# Design review: a minibinder against TonB

The target is TonB from Gammaproteobacteria, an energy transducer that powers nutrient uptake across the outer membrane. The sequence used here may cover only one domain.

Target sequence: MQELIVILDTSIKVTLGAMIAGLSGYWLSGMRIKHNRAQQRLDHQRDLLEGIAQQAEQVHHVFMKYFELINEYMNATKNRYDWPQSRRSELYLVLDELVHSFNELTAAESKLLLLNEKPLYKSLRKFRSKVIFFRRHFYIDKKDLNEQEAQDIKREVSKLREQFFDALSHRYAEV

The site is a helical surface rich in lysine and arginine, with nonpolar side chains among them. The binder is a helical protein of 64 residues.

Starting binder: QVFTEEELIAELLEMIADGNPTGDEVFDRIINRALESDDDDDDELFDAFFAADAAYIERMRRRR

A model of the two together, with the target as the first chain:
Amino acid sequence: MQELIVILDTSIKVTLGAMIAGLSGYWLSGMRIKHNRAQQRLDHQRDLLEGIAQQAEQVHHVFMKYFELINEYMNATKNRYDWPQSRRSELYLVLDELVHSFNELTAAESKLLLLNEKPLYKSLRKFRSKVIFFRRHFYIDKKDLNEQEAQDIKREVSKLREQFFDALSHRYAEV
Amino acid sequence: QVFTEEELIAELLEMIADGNPTGDEVFDRIINRALESDDDDDDELFDAFFAADAAYIERMRRRR
């Protein structure tokens, strides 16, 4: 009788200890999995924002190439020099590069919407739209190109770029 | 006045096909409105605008 009571008591204590250890291990594993998934999501979000920054910078880089070619053309016209055909051909290559960069930017805008980054998405669209505005108003063989107006619009493009990158870097730091 | 995406694309394409400086003025009015607005209704306008501009650039490319 006494030996059966001791065996039952020991079995109960071992069983309860095992259940407590098992439940504790289960809760700790659940907490690690949840933390790891949260960290992986933040790392992925950072990678997406970095890619978006690169795509926006590419658009700005190509825009500056276009701006400098237009500035070169306006200077040639002002000084009554023939603008070489090789430079005209370079402008057409830069225009193709700009279209390609816009296609990449459309992907970036979609990613910002998926990330629920609506203010960043709108800021990027404003930047792109001002680049398109310059392209539509400043082209070779257009009459009465105004150098001061080109500089003013270029500064507006640079300001919109700065506003986007300020907002993006703020969001990147928070992620 | 609310324009549908199809109406805005048709207007932009007609403007581009005419090759008219007045068409550029309408283009500028649309883009300046969108640049000044944070309204979600402008998302559709910008999508139509970018599509019409890409179509215009491709047409000019084929003429070169």

At the start, binder helix 2 lies against target Lys126, Ser129, Phe133, Arg136 and His137. Helix 3 runs from target Lys118 and Lys122, past Arg125, Ile132 and Arg135, to Val99 and Asp96.

All structures and binding effects described here are computed, not measured. Each step edits the reference, meaning the best design so far, and is compared with it.

## Step 1: R64W

Arg64, the binder's last residue, rests against target Tyr92 and forms a salt bridge with Asp96. Our model suggests that R64W has little effect on recognition of the target. The tryptophan keeps the Tyr92 contact and reaches target Leu95 but gives up the salt bridge, so added nonpolar contact may offset the lost charge pairing. The starting design remains the reference.

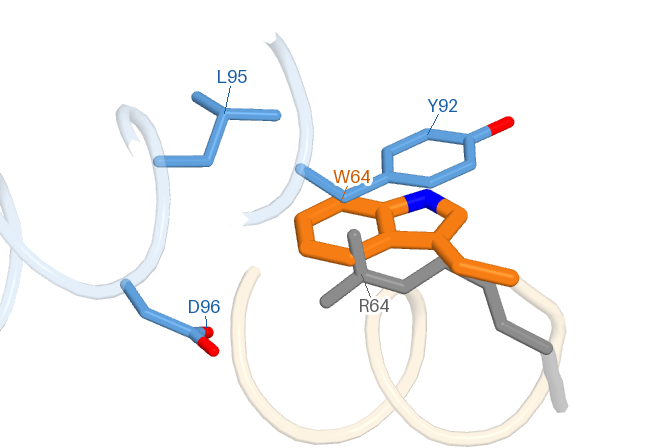
R64W beside target Tyr92, Leu95 and Asp96, with the old side chain in gray, the new one in orange and target residues in blue. Each close-up shows one of several predicted models, with close polar atoms joined by dashes; the text follows the consensus of the predictions, so the two can differ.

## Step 2: L35M and D53S

Binder Leu35, in helix 2, touches target Lys126, while Asp53, in helix 3, lies against target Ile132 and pairs with Arg135. The predicted grip of the L35M/D53S variant loosens greatly, and neither edit is kept. The model cannot place this binder reliably. Losing the charge that faces Arg135 is a plausible cause, but this step cannot separate the edits.

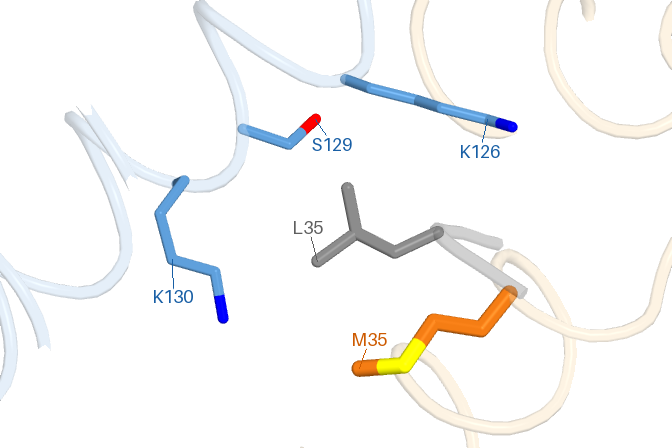
L35M near target Lys126, Ser129 and Lys130, with the variant overlaid on the reference pose.

## Step 3: F50M

Phe50, in the middle of binder helix 3, sits against target Arg125, Arg128 and Ile132. In this binder, F50M is predicted to reduce binding, so Phe50 stays. No dependable pose emerges to show new contacts. A flexible methionine may be a poor substitute for a flat ring lying against isoleucine and the long arginine side chains.

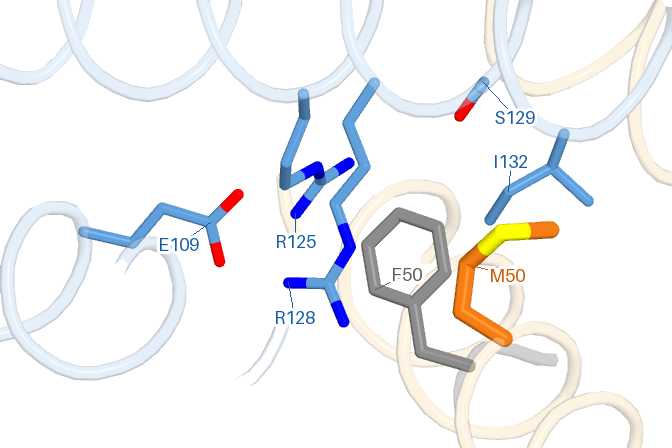
F50M overlaid on the reference pose, with target Glu109, Arg125, Arg128, Ser129 and Ile132.

## Step 4: L35M and F49L

Binder Leu35 contacts target Lys126, and Phe49, in helix 3, contacts target Ile132. The binder bearing L35M and F49L outperforms the reference in the prediction, and both edits are carried forward.

Met35 retains Lys126 and extends to target Ser129, Lys130 and Leu160, while Leu49 meets Ser129. The backbone around binder Ser37, Asp39 and Asp43 or their target partners makes new hydrogen bonds, although Asp43 loses its salt bridges. Methionine's longer reach may help, but neither edit can be credited alone. Its presence here also makes D53S the likelier culprit in step 2.

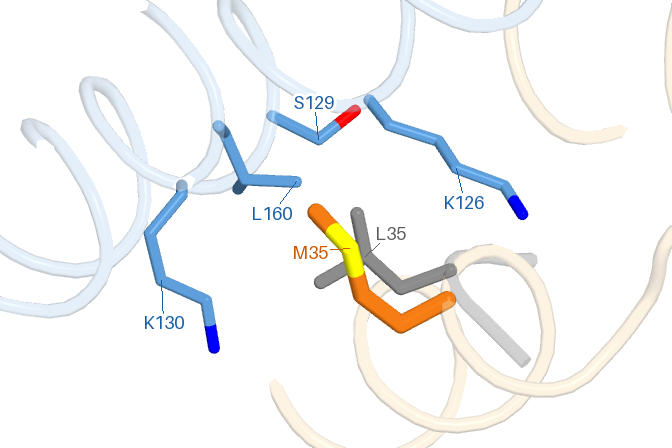
L35M among target Lys126, Ser129, Lys130 and Leu160.

## Step 5: I31F

Ile31, in binder helix 2, now touches target Phe133. Our model suggests that I31F enhances recognition of the target, and this variant becomes the reference.

Phe31 covers target Ser129 and Lys130 as well as Phe133, taking over surface from binder Met35. Binder Phe27 gains contact with Phe133, Phe46 reaches Ser129, and Asp43 recovers its salt bridge to target Arg125. The larger ring probably fills the space against the target helix more completely.

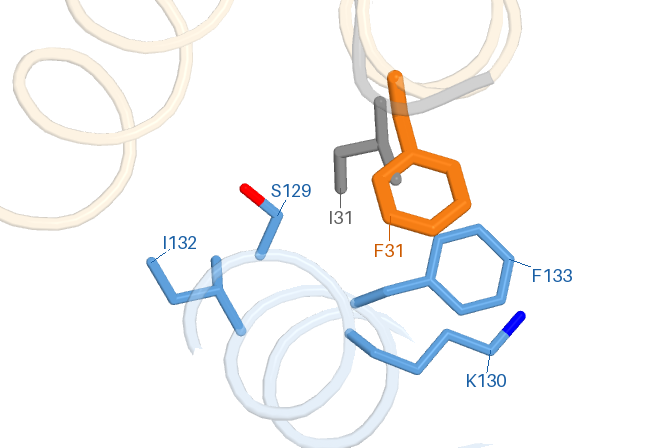
I31F with target Ser129, Lys130, Ile132 and Phe133.

## Step 6: E44P

Glu44, early in binder helix 3, makes no lasting contact with the target. The modelled grip of the E44P variant neither tightens nor loosens appreciably, and the reference stands. Proline also stays clear of the target. It usually disrupts helices, but may cost less this close to the start of one.

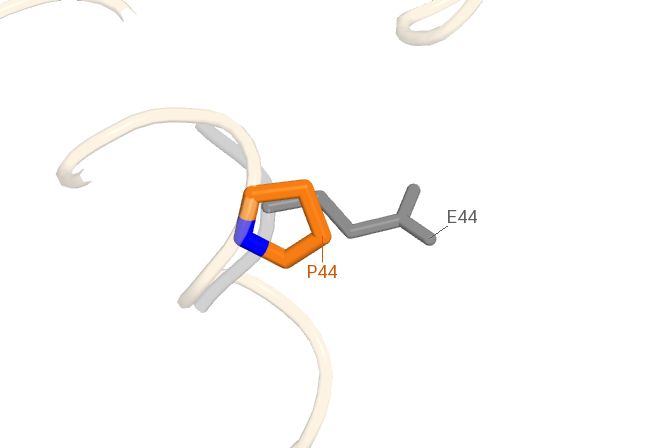
E44P, with no target residue near enough to draw.

## Step 7: D53N

Binder Asp53 lies against target Ile132 and forms a salt bridge with Arg135. In this binder, D53N is expected to leave binding about the same, and it is not adopted. Asn53 touches both residues and hydrogen-bonds to Arg135. A neutral polar group of similar shape appears to be enough, which weakens the idea that charge loss alone explains step 2.

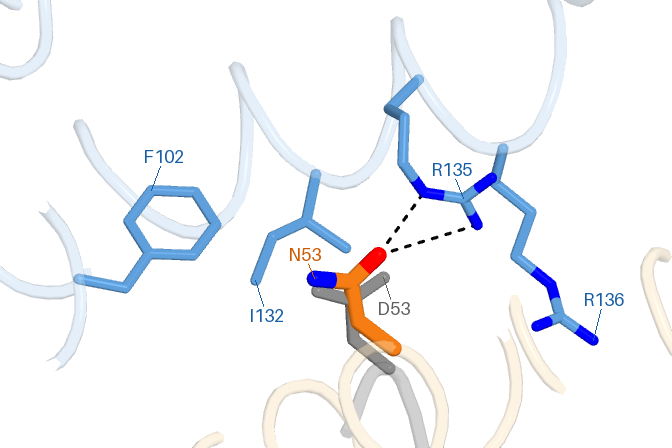
D53N with target Phe102, Ile132, Arg135 and Arg136.

## Step 8: D40H

Asp40, at the start of binder helix 3, only grazes target Lys118. The binder bearing D40H is predicted to perform like the reference, which is retained. His40 makes similarly faint contact with target Lys122. With so little engagement at this edge of the site, there is probably little to gain or lose.

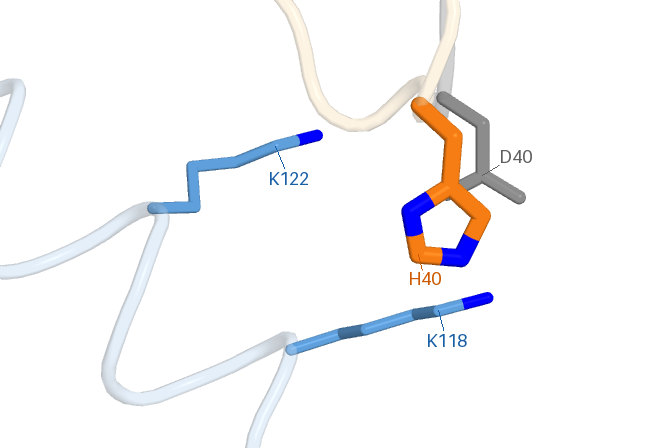
D40H near target Lys118 and Lys122.

## Step 9: G23A

Gly23, in binder helix 2, is just within reach of target Arg136. Our model suggests that G23A leaves recognition essentially unchanged, so glycine stays. Alanine's contact with Arg136 is equally marginal, and its methyl group seems neither to fill a gap nor to cause a clash.

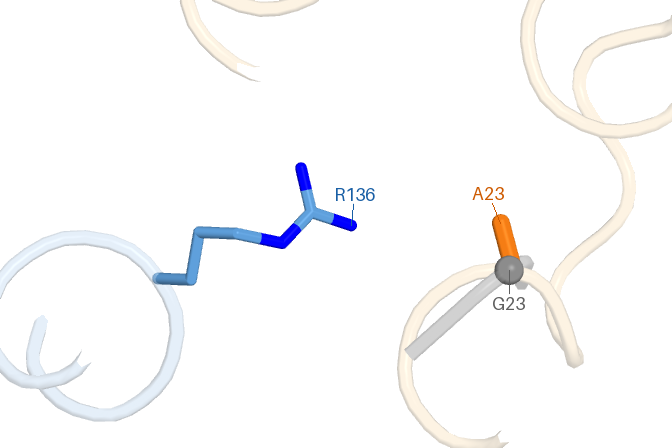
G23A beside target Arg136.

## Step 10: D28S and D53W

Asp28, in binder helix 2, hydrogen-bonds to target His137, and binder Asp53 engages target Ile132 and Arg135. The computed grip of the D28S/D53W variant loosens sharply, and both edits are dropped.

The binder adopts a different pose, in which Ser28 brushes target Val99 and Trp53 skims Asn103 and Thr106. Removing polar links from both helices while adding a bulky ring may make the original placement unfavorable, though each edit's share is unknown.

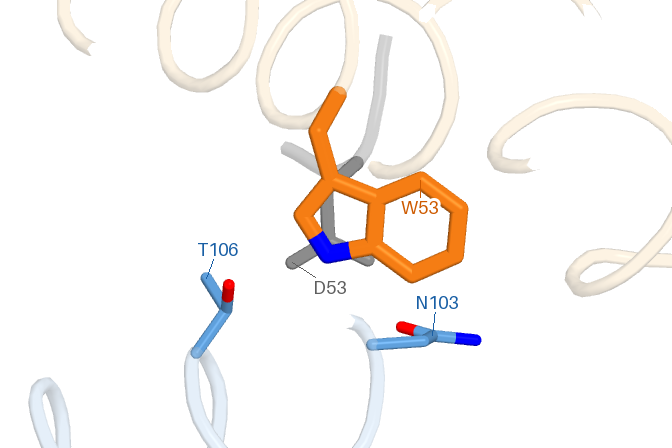
D53W near target Asn103 and Thr106, with the reference binder overlaid on the variant's pose.

## Step 11: F31I and D39L

Binder Phe31 covers target Ser129, Lys130 and Phe133, and Asp39, in the loop before helix 3, has a backbone hydrogen bond with target Lys122. In this binder, F31I with D39L reduces predicted binding, and the reference is unchanged.

Ile31 touches only Phe133, and Leu39 leans on Lys122 in place of the hydrogen bond. Binder Phe27 also loses target Ile132 and Phe133. Undoing step 5 probably accounts for at least part of the loss, while the effect of D39L is unresolved.

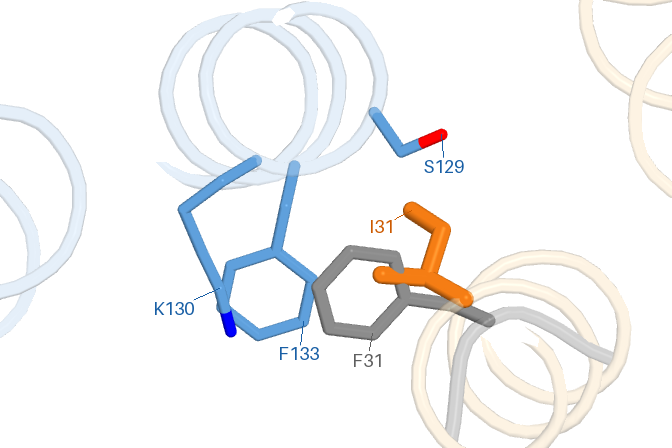
F31I with target Ser129, Lys130 and Phe133.

## Step 12: F50W

Binder Phe50 now nestles among target Arg125, Arg128, Ser129 and Ile132. The binder bearing F50W falls far below the reference in the model and is set aside.

Trp50 keeps these neighbors except Ser129. Elsewhere, binder Asp43 loses its backbone hydrogen bond with Arg125, and Arg64 its salt bridge with target Asp96. The contacts only partly explain so large a drop, but the bigger ring may disturb how helix 3 sits. Taken with F50M, this suggests a close fit to phenylalanine.

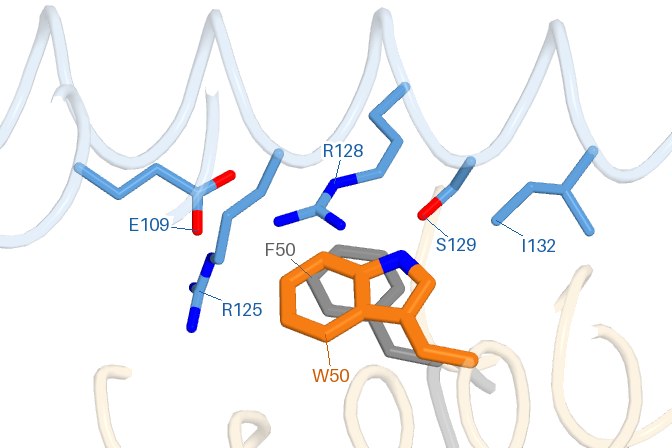
F50W among target Glu109, Arg125, Arg128, Ser129 and Ile132.

## Step 13: D43E

Asp43, in binder helix 3, touches and hydrogen-bonds to target Tyr121, and meets Arg125 through a salt bridge and a backbone hydrogen bond. Our model suggests that D43E makes little difference to recognition, and Asp43 is retained. Glu43 keeps the Tyr121 packing and the backbone bond but loses the other polar links, which implies that they contribute little here.

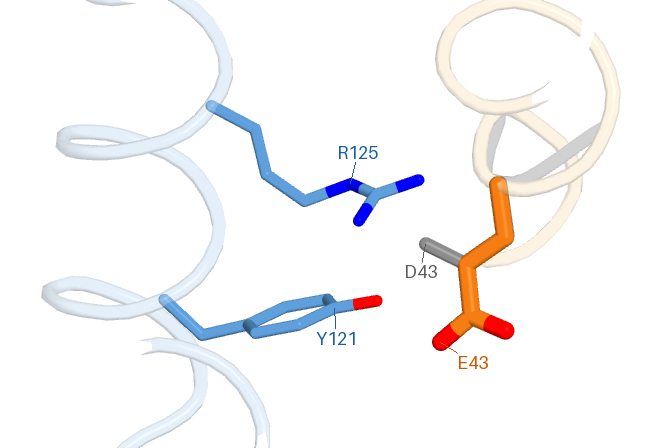
D43E beside target Tyr121 and Arg125.

## Step 14: F46K

Phe46, in binder helix 3, lies across target Arg125, Lys126 and Ser129. The predicted grip of the F46K variant loosens greatly, and the edit is rejected. Lys46 scarcely reaches Arg125, the pose shifts, and binder Phe27 comes away from target Ile132 and Phe133. The likely costs are the loss of the ring's broad surface and a positive charge placed beside other positive charges.

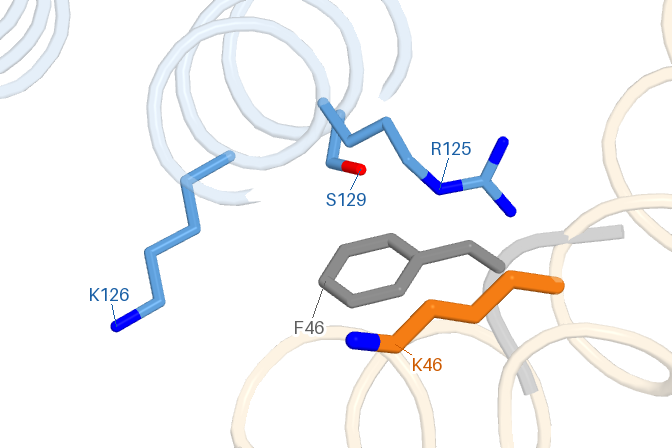
F46K with target Arg125, Lys126 and Ser129.

## Step 15: F50L and D53S

Binder Phe50 contacts target Arg125, Arg128, Ser129 and Ile132. One turn along, Asp53 shares Ile132 and pairs with target Arg135. In this binder, F50L with D53S is predicted to reduce binding severely, and neither is kept. The placement is too uncertain to read contacts from. The result fits a preference for phenylalanine at position 50, but D53S is also suspect from step 2.

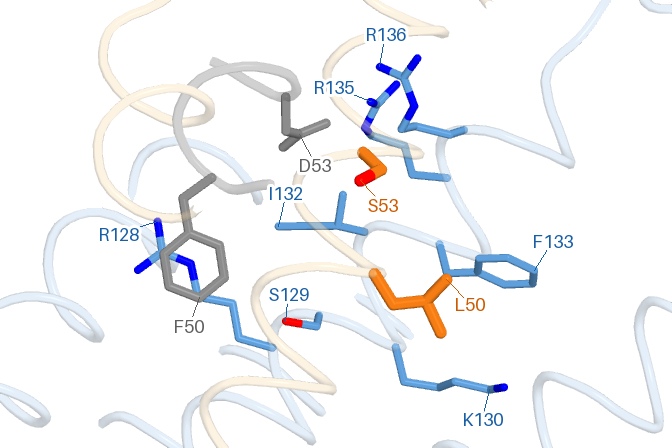
F50L and D53S overlaid on the reference pose, near target residues including Arg128, Ser129, Ile132 and Arg135.

## Step 16: F46E

This edit puts an acid where binder Phe46 meets target Arg125, Lys126 and Ser129. The binder bearing F46E is computed to underperform the reference by a wide margin, so Phe46 stays.

Glu46 forms a salt bridge with Arg125 and a hydrogen bond with Ser129, but the pose shifts and polar contacts nearby rearrange. Since both charges fare badly at this position, the ring's packing probably matters more than charge matching.

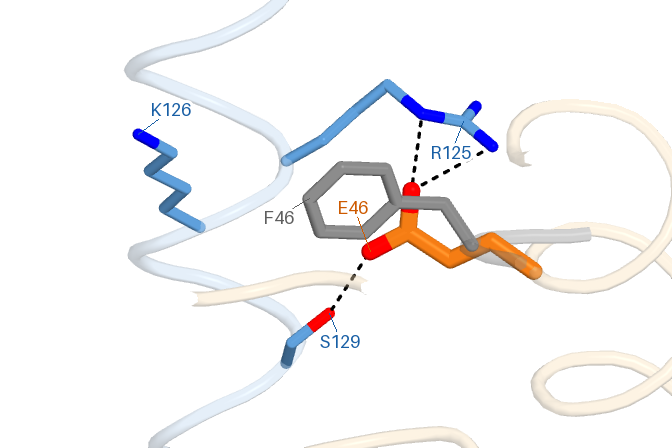
F46E with target Arg125, Lys126 and Ser129.

## Step 17: I57A

Ile57, late in binder helix 3, rests on target Val99 and Arg135. Our model suggests that I57A enhances recognition of the target, and the edit joins the reference.

Ala57 has only glancing contact with either residue. Farther away, binder Ile16 gains a backbone hydrogen bond with target Arg136, and Asp43 exchanges its Tyr121 contacts for salt bridges with target Lys118 and Lys122. A smaller side chain may let the binder settle more favorably, and alanine's helix preference may also help.

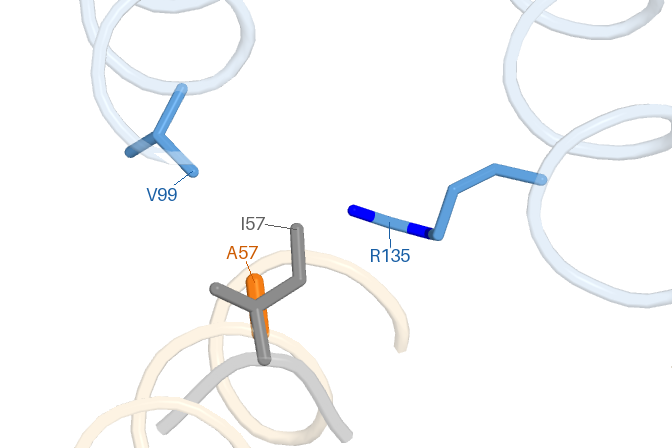
I57A beside target Val99 and Arg135.

## Step 18: N32R

Asn32, in binder helix 2, has no consistent partner on the target. The modelled grip of the N32R variant is about the same, and the reference holds. Arg32 finds no partner either. Binder Asp43 loses its salt bridges with target Lys118 and Lys122 at no evident cost, so they are unlikely to be the main reason for the gain in step 17.

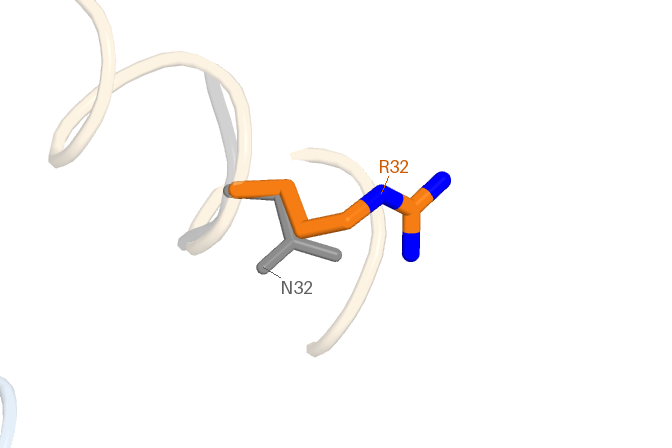
N32R, with no target residue close enough to show.

## Step 19: A57D

Binder Ala57 lightly touches target Val99 and Arg135. In this binder, A57D is predicted to reduce binding, and alanine is kept. Asp57 forms a salt bridge with Arg135 but also presses against Val99. A carboxylate beside a nonpolar side chain may cost more than the bridge returns. Alanine ranks above both isoleucine and aspartate, consistent with a preference for a small, helix-forming residue.

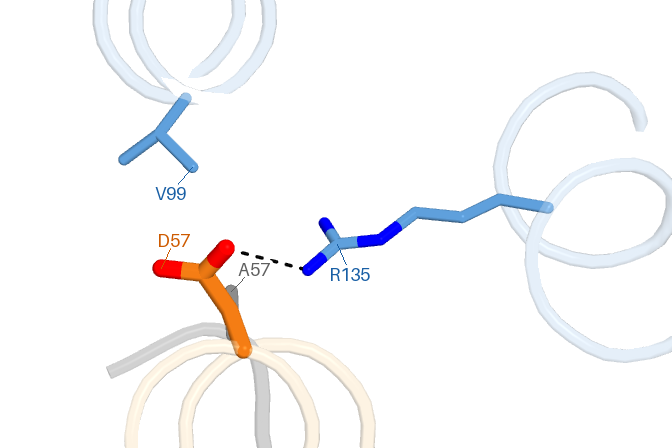
A57D beside target Val99 and Arg135.

## The resulting design

The best design overall is the one from step 17, carrying I31F, L35M, F49L and I57A. It is predicted to bind far better than the starting binder, and its interface is modelled with confidence.

Final binder: QVFTEEELIAELLEMIADGNPTGDEVFDRIFNRAMESDDDDDDELFDALFAADAAYAERMRRRR

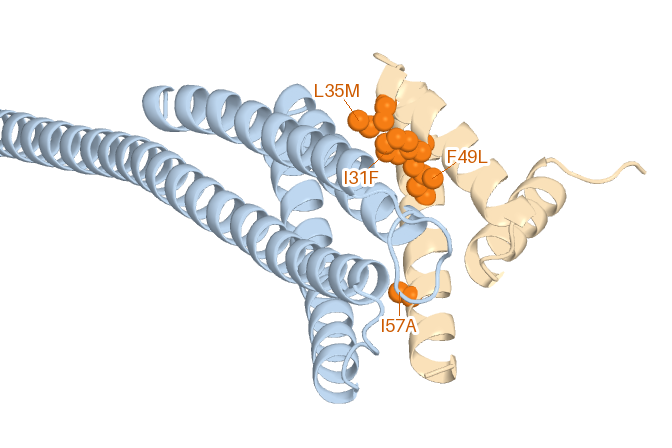
The whole final complex, with the target in pale blue, the binder in pale orange and side chains that differ from the start as orange spheres.

## What this target wants from a binder

The predictions favor an aromatic center laid along the target helix from Arg125 to Arg136. Binder Phe46 and Phe50 cover the area around target Arg125 and Ser129, and Phe31 does better than isoleucine against Ser129, Lys130 and Phe133. Binder Phe27 and Tyr56 extend this surface toward target Arg136, though neither is tested. Met35, reaching target Lys126 and Leu160, is favored together with Leu49.

Around that center, the modelled binder offers acids to the target's basic residues: Asp24 to Arg136, Asp47 to Arg125, Asp53 to Arg135, and Asp40, Asp42 and Asp43 to the Lys118 and Lys122 patch. This rim appears more forgiving, accepting asparagine at binder position 53, histidine at 40 and glutamate at 43. At position 64, arginine and tryptophan serve about equally against target Tyr92.

The predictions favor keeping binder position 57 small, and avoiding both charge at 46 and replacement of phenylalanine at 50. Serine and tryptophan at 53 call for caution, although they appear only in paired edits. On this positively charged site, a new salt bridge does not by itself improve predicted binding, and the fit of the side chain appears to come first.